Nanobody mutations against a Lokiarchaeota leucine-rich repeat protein

The surface in question was a row of neighbouring β-strands and their adjoining loops on a leucine-rich repeat domain-containing protein from Candidatus Lokiarchaeota archaeon Loki_b31. The strands carry a mixture of aromatic, aliphatic and polar side chains, and the loops include several acidic ones.

Target sequence: MQFITYQGQKFEVSDNTLILGNHGIEKISKIIGLKGLLNLEALYLFNNKISEIRDLNNLINLEKLNLYGNKIKKIKNLYPLTKVDTLFLSENKFEEIKGLSELKNLQNLSLEDNQISEIKGLAAN

Starting nanobody: EVQLVESGGGVVQPGGSLRLSCVASRILSRFDFNAWYRQTPGNQRDWLATIVEKGATSYADSVKGRFTVSRDNAKNTVYLQMNSLRPEDTALYYCRDMWNNYWGQGTLVTVSS

Structure prediction before any mutation:
Amino acid sequence: MQFITYQGQKFEVSDNTLILGNHGIEKISKIIGLKGLLNLEALYLFNNKISEIRDLNNLINLEKLNLYGNKIKKIKNLYPLTKVDTLFLSENKFEEIKGLSELKNLQNLSLEDNQISEIKGLAAN
Amino acid sequence: EVQLVESGGGVVQPGGSLRLSCVASRILSRFDFNAWYRQTPGNQRDWLATIVEKGATSYADSVKGRFTVSRDNAKNTVYLQMNSLRPEDTALYYCRDMWNNYWGQGTLVTVSS
């Protein structure tokens, strides 16, 4: 039985999926046990307060990453996650789109309702 | 224009049950990341439940154990099963397509004796 802990509360991993939406999470680094979930295929972190994508590099089997409704301004630190095919980034604080060239399996990308003032980064895709 | 259509609202006594349904007004290429919200007069919409692409679910503490969200992929329909209803559950209930950011117009649930 695999679990992670956030602020003393346990969350179960089920079917290689972890759902942490709506828990006021500010930093991914505070999710205890996440780095050990080497077989995780889907990670849902929607409607939190995350400002930085980090500490996900061990999740090399991840196929779906949901960061909907957070406070993230930059796409970074995703290059090791080569299996990601679905990426939800809508309702964040992105001002430009960069850092997706390493995600060769990306098929579904959601970027609505951000603060994008320049579209230069989308030409690569 | 796409509209989500909620149905199944009505008047029910405390302790009763209702099942709400939600479907898009036209076929969408993706209808697999869905949520339910509710709203009382003068307040913002409150999140209640989410069902994600793989079918896993998550709930607000206020409804956990009483409400169940589910999806019938063959019918492109999302449901909210509401059990053990209380007067404070009286509200306008909305479904949301979080992939495409569409909302419904709502269905009214009234819990009163």
């Amino acid at each position: 039985m695999q679990f992670i802990t956030y602020q003393g509360q346990k969350f179960e991993v089920s079917d290689n999926t972890l759902i942490l939406g709506n828990h006021g999470i500010e930093k991914i680094s505070k999710i205890i046990g996440l780095k050990g979930l080497l077989n995780l295929e889907a990670l849902y972190l929607f409607n939190n307060k995350i400002s930085e994508i980090r500490d996900l590099n061990n999740l090399i089997n991840l196929e779906k990453l949901n960061l909907y409704g957070n406070k993230i301004k930059k796409i970074k630190n995703l290059y090791p996650l080569t299996k990601v095919d679905t990426l939800f980034l809508s309702e964040n604080k992105f001002e430009e789109i960069k850092g997706l060239s390493e995600l060769k399996n990306l098929q579904n990308l959601s970027l609505e309702d951000n603060q994008i003032s320049e579209i230069k980064g989308l030409a690569a895709n | 224009e796409v509209q989500l259509v909620e149905s199944g609202g009505g008047v029910v006594q405390p302790g009763g049950s209702l099942r709400l349904s939600c479907v898009a007004s036209r076929i969408l290429s993706r209808f697999d990341f869905n949520a339910w919200y509710r709203q009382t007069p003068g307040n913002q919409r409150d999140w209640l439940a989410t069902i994600v692409e793989k079918g896993a679910t998550s709930y607000a503490d206020s409804v956990k154990g009483r409400f169940t969200v589910s999806r019938d992929n063959a019918k492109n329909t999302v449901y909210l099963q509401m059990n053990s209803l209380r007067p404070e559950d009286t509200a306008l209930y909305y479904c949301r397509d979080m992939w495409n950011n569409y909302w419904g117009q709502g269905t009214l649930v009234t819990v009163s004796s």

Every structure and binding outcome here was computed, and none was measured. Residues are numbered sequentially along each chain, with no antibody scheme. All mutations were in the nanobody, and each design was built on and compared with the reference, the best design up to that point. The first reference was the starting nanobody, which the model could not place reliably on the target.

1. N100S shortened a polar residue in CDR3, which had no assignable contacts in the unplaced starting design. Predicted binding was essentially unchanged. The placement stayed uncertain, and the mutation was not kept.

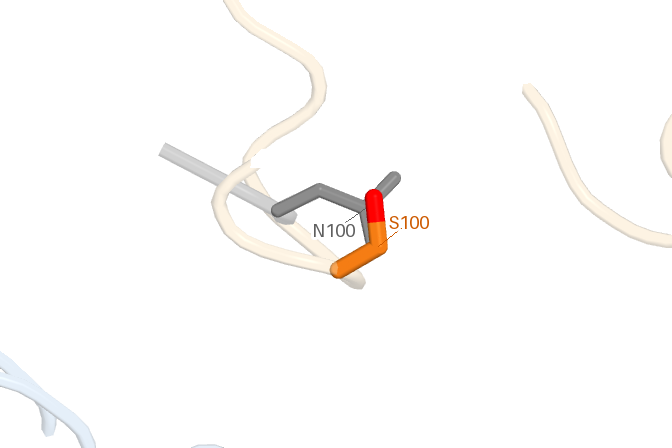
N100S, with no target residue near enough to draw; close-ups show the old side chain in gray, the new one in orange and target residues in blue. Here and below, any dashes link polar atoms that lie close in one sampled model; a bond that most other predictions lack is treated as absent in the text.

2. F33W/A56H/N100H put larger rings into all three CDRs, at positions with no known partners. The combination was predicted to be tolerated but offered no gain. The nanobody still had no dependable position, so the reference stood.

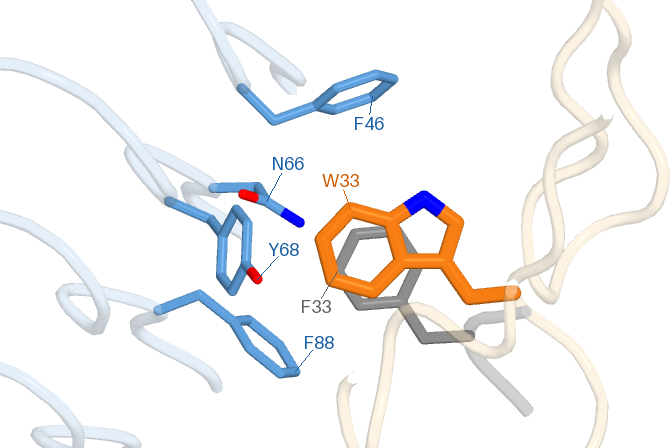
F33W beside target F46, N66, Y68 and F88.

3. F33Y/T50I/E53K added a hydroxyl in CDR1, and removed a hydroxyl and reversed a charge in CDR2, again without known contacts. This design was predicted to bind worse. It too could not be placed, and no single mutation could be blamed.

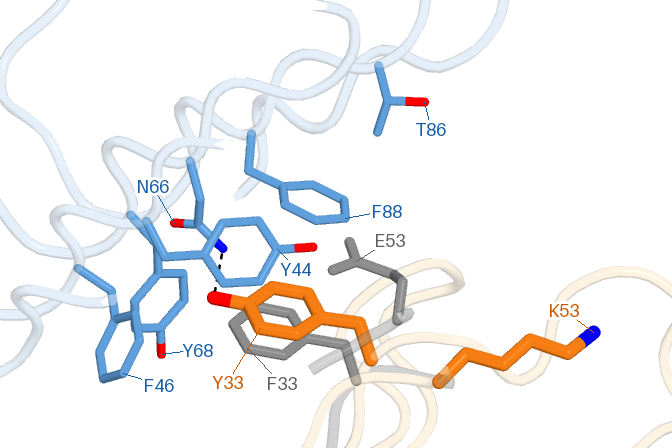
F33Y and E53K near target Y44, F46, N66, Y68, T86 and F88.

4. T50H exchanged a small CDR2 residue, with no established partner, for an imidazole ring. The prediction was for weaker binding. Without a reliable complex, there were no contacts to explain it.

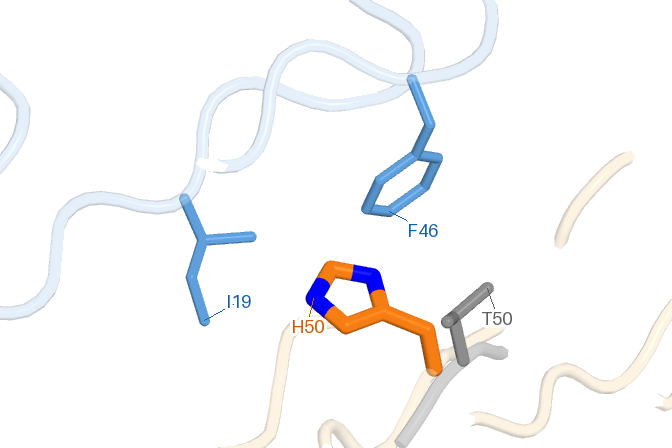
T50H with target I19 and F46.

5. E53S removed a negative charge from CDR2, where contacts were likewise unknown. It was predicted to be damaging, and the placement remained unresolved. Both designs lacking E53 had now fared worse, hinting that the glutamate was useful.

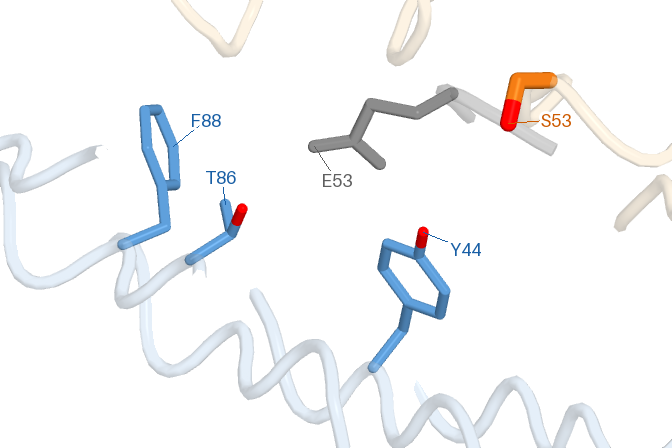
E53S near target Y44, T86 and F88.

6. D32M replaced a CDR1 aspartate, which had no defined contact, with a flexible hydrophobic side chain. The mutation was predicted to be advantageous, and this design became the reference. The nanobody now took up a credible position, with M32 against target F88. An exposed phenyl ring probably suited methionine better than a carboxylate, which is costly to strip of water.

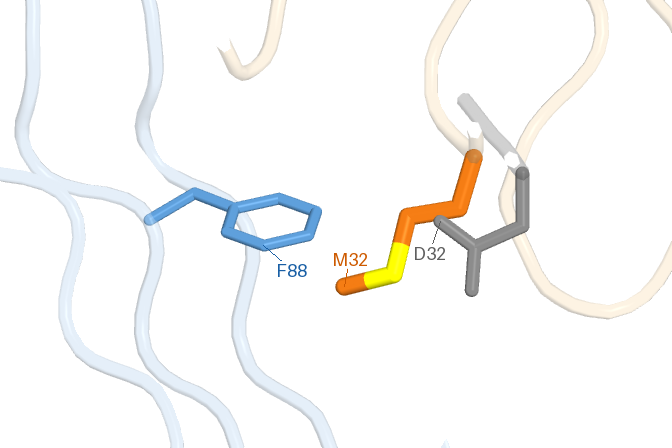
D32M and target F88.

7. S58V/M98P/N101S altered CDR2 and CDR3. S58 had grazed target I19 and F46, M98 had rested on target Y68, and N101 had hydrogen-bonded to target D113. Predicted binding improved, and all three were carried forward. V58 lay against target I19, P98 met target F88 and made a backbone hydrogen bond to target S90, and S101 only brushed target E112 and D113. Nanobody R30 lost its hydrogen bond to target N108, but nanobody Y37 gained one to target N47, nanobody W47 reached target F46, and nanobody R96 formed a salt bridge with target D113. The binder seemed to have reseated itself, though the gain could not be assigned to one mutation.

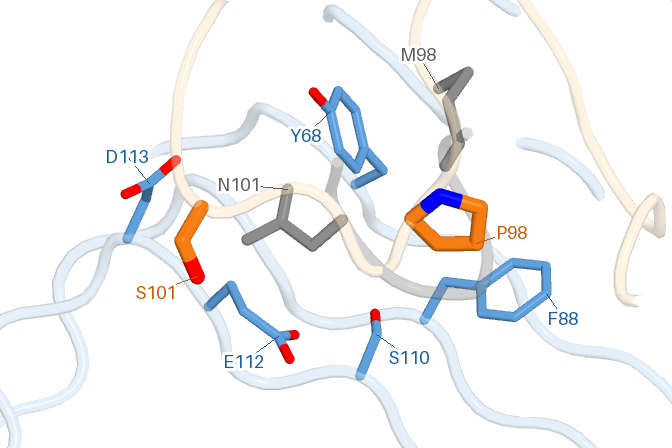
M98P and N101S with target Y68, F88, S110, E112 and D113, the old binder superposed on the new pose.

8. W99L put a smaller, aliphatic residue in place of the CDR3 tryptophan that lay across target F88 and S110. The design was predicted to bind worse and was dropped. L99 retained only target S110, although nanobody S101 moved against target E112. Leucine presumably covered this patch less well than a flat ring.

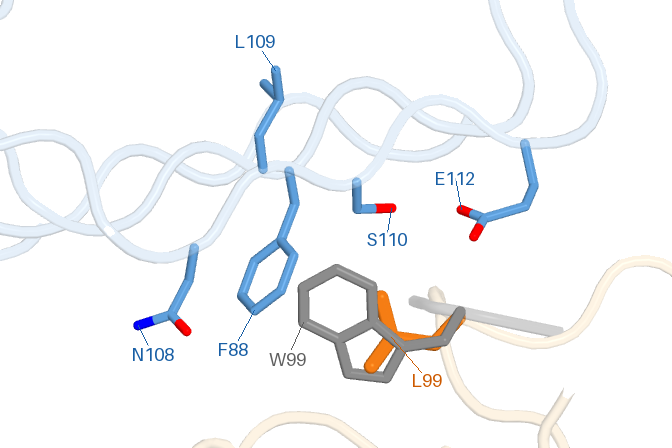
W99L among target F88, N108, L109, S110 and E112.

9. W99Y substituted a smaller aromatic for the same tryptophan over target F88 and S110. It was predicted to be tolerated, and the reference kept W99. Like leucine, tyrosine held target S110 and lost F88, so that loss alone could not explain the previous result. A broad ring with a polar group may have been what mattered.

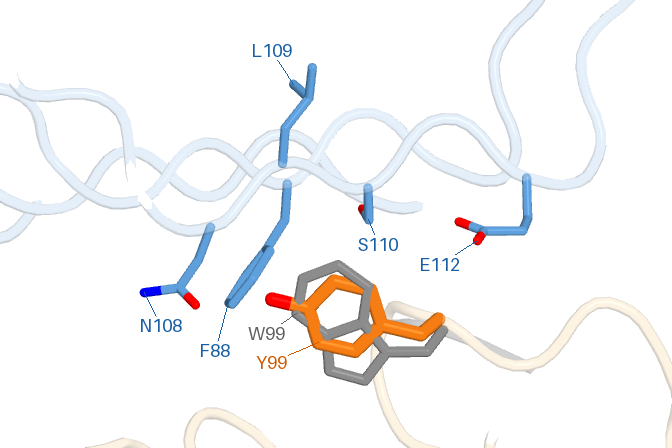
W99Y among target F88, N108, L109, S110 and E112.

10. F33W enlarged the CDR1 ring that sat against target F46, N66, Y68 and F88. Better binding was predicted, making this the reference. W33 gave up target N66 and reached Y44, probably spanning the aromatic cluster more fully. Nanobody V52 gained contact with target I19, and nanobody E53 traded a hydrogen bond to target Y44 for a salt bridge with target K64. The same mutation had brought no visible gain in design 2, where it came with other changes and before the nanobody had a defined position.

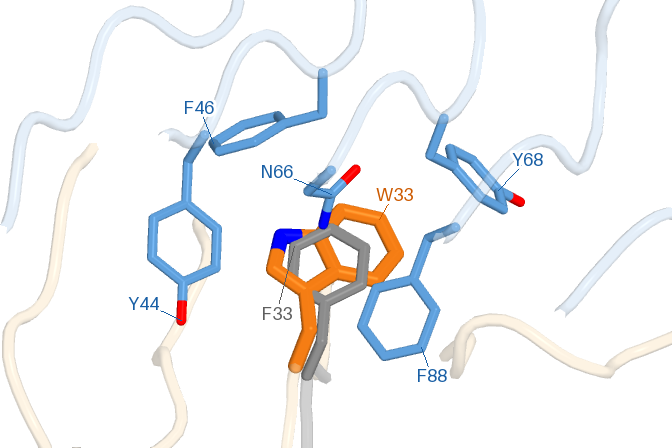
F33W with target Y44, F46, N66, Y68 and F88.

11. D97L made a CDR3 residue hydrophobic where the aspartate had only skimmed target Y68. It was predicted to be severely damaging. L97 made no lasting target contact, and the losses were spread out: nanobody M32 left target N108, the salt bridge from nanobody E53 to target K64 broke, and nanobody W99 lost a hydrogen bond to the backbone of target L109. The aspartate may therefore have helped hold the binding loops in shape.

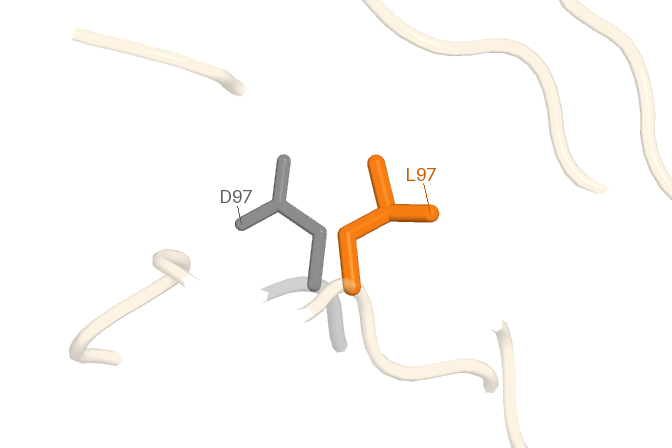
D97L, with no target residue within drawing range.

12. W33T/A56L/D97V changed the tryptophan covering target Y44, F46, Y68 and F88, along with residues that lightly touched target I19 and Y68, respectively. Predicted binding fell sharply, and the nanobody could no longer be placed reliably. Losing the large ring and losing D97 were both plausible causes, but this design could not separate them from each other or from A56L.

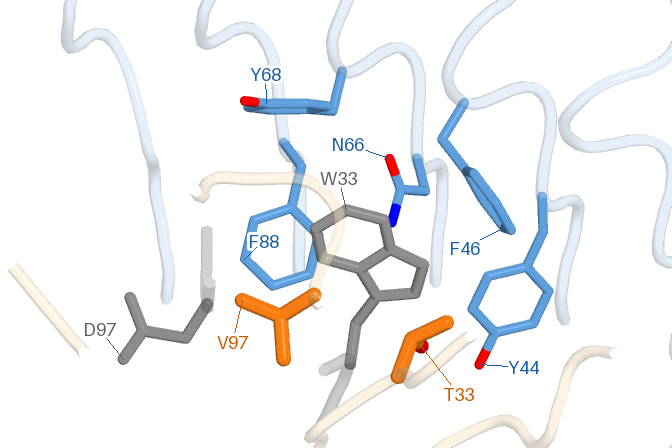
W33T and D97V near target Y44, F46, N66, Y68 and F88.

13. S101N restored the original asparagine where serine had made only glancing contact with target E112 and D113. The design was predicted to bind much worse. N101 hydrogen-bonded to both acids, and nanobody P98 and W99 picked up target Y68 and N108. However, the salt bridge from nanobody R96 to target D113 disappeared, and nanobody M32 and W33 lost target N108 and Y44. Asparagine may have competed with the arginine and shifted the binder, so that its new hydrogen bonds cost more than they gave.

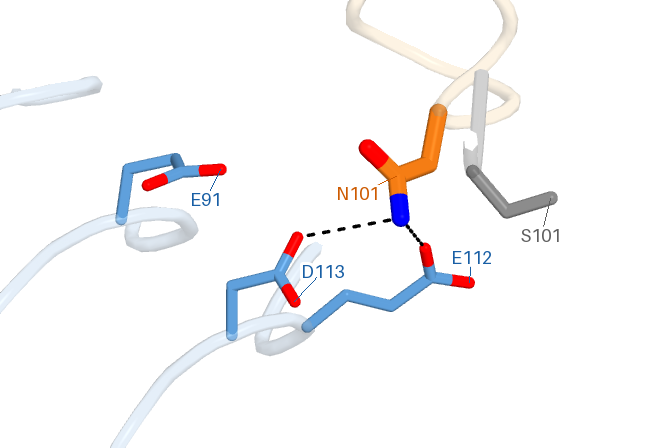
S101N with target E91, E112 and D113, the old binder superposed on the new pose.

14. V52K introduced a long, charged side chain where a CDR2 valine nestled against target I19 and Y44. A large loss of binding was predicted, and no trustworthy placement remained. Lysine was probably too long and too polar for this hydrophobic spot.

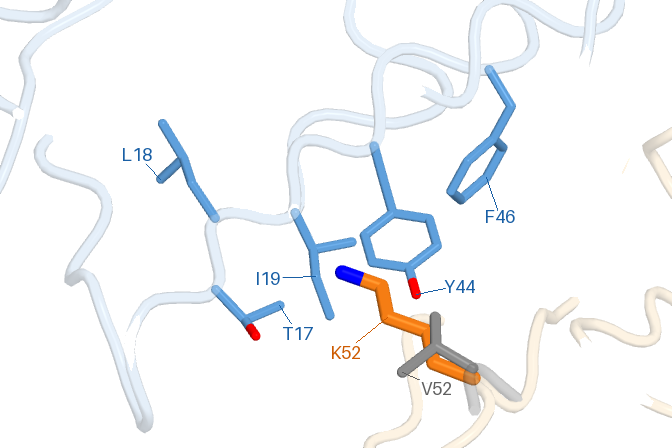
V52K with target T17, L18, I19, Y44 and F46, the variant superposed on the earlier design's pose.

15. N34E added a negative charge at a CDR1 position with no persistent target contact. The mutation was predicted to be advantageous and was adopted into the reference. E34 made no persistent contact either, so the interface did not explain the gain.

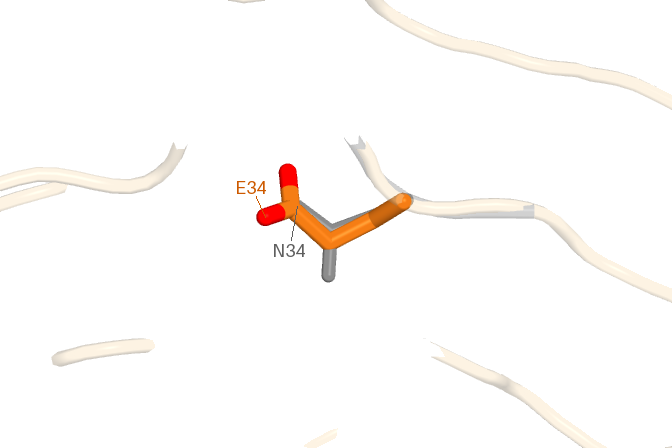
N34E, with no target residue close enough to show.

16. M32S/W33F/K54G shrank three residues. M32 had covered target T86, F88 and N108, and W33 had covered target Y44, F46, Y68 and F88. K54 had formed salt bridges with target D15 and E41 and a hydrogen bond to the D15 backbone. Together the mutations were predicted to be very damaging. S32 just grazed target F88, F33 exchanged target Y44 and F46 for N66, and G54 made no steady contact. Nanobody Y37 and R96 also lost hydrogen bonds to target N47 and Y68. New contacts from nanobody V58 and W99 apparently could not offset the combined loss of packing and charge pairing.

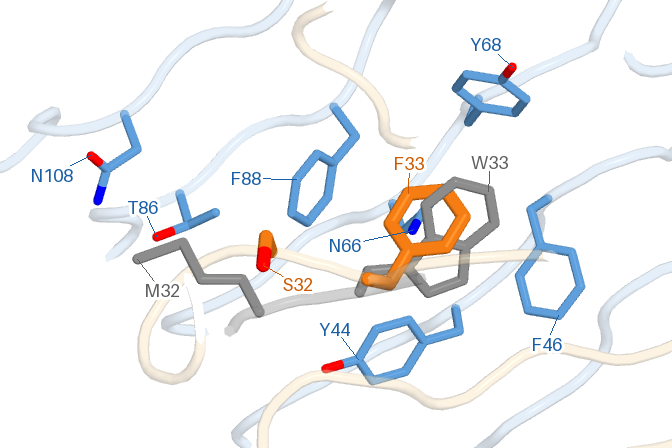
W33F and M32S among target Y44, F46, N66, Y68, T86, F88 and N108.

17. W99L was made on the current reference, where the tryptophan lay against target F88, S110 and E112 and hydrogen-bonded to the backbone of target L109. The variant was predicted to bind worse. L99 only brushed target L109 and S110, and nanobody P98 lost its backbone hydrogen bond to S110. As in design 8, leucine offered neither a ring nor a side-chain donor, the likely reason for the drop.

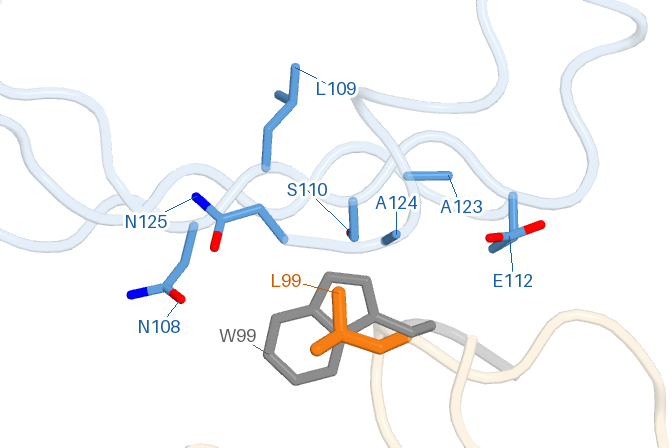
W99L near target N108, L109, S110 and E112.

The best overall was design 15, carrying D32M/F33W/N34E/S58V/M98P/N101S. It had a confidently modelled interface and was predicted to bind far better than the starting nanobody.

Final nanobody: EVQLVESGGGVVQPGGSLRLSCVASRILSRFMWEAWYRQTPGNQRDWLATIVEKGATVYADSVKGRFTVSRDNAKNTVYLQMNSLRPEDTALYYCRDPWNSYWGQGTLVTVSS

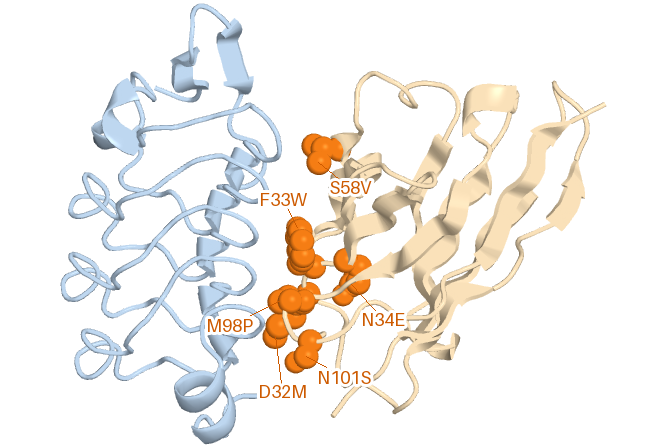
The final complex, with the target in pale blue, the binder in pale orange and side chains that differ from the start as orange spheres.

On this target, the predictions favored hydrophobic cover for the exposed strands. The aromatic cluster of target Y44, F46, Y68 and F88 preferred tryptophan at nanobody position 33, flanked by methionine at 32 over target T86, F88 and N108. Nanobody position 99 needed an aromatic near target S110, with tryptophan and tyrosine comparable where both were tried. Compact valines at nanobody 52 and 58 covered target I19. Nanobody P98, W47 and T50 completed the packing on target F88 and F46, though their individual worth was not established.

Around that core, the favored design paired charges: nanobody E53 with target K64, nanobody K54 with target D15 and E41, and nanobody R96 with target E91 and D113. The predictions also favored a small serine at nanobody 101, aspartate at 97 and glutamate at 34, even though these made little or no target contact. They argued against charged residues on the hydrophobic patches (nanobody D32 or K52), leucine at 97 or 99, stripping bulk from 32 and 33 along with other changes, and asparagine at 101, whose hydrogen bonds came at the expense of a salt bridge.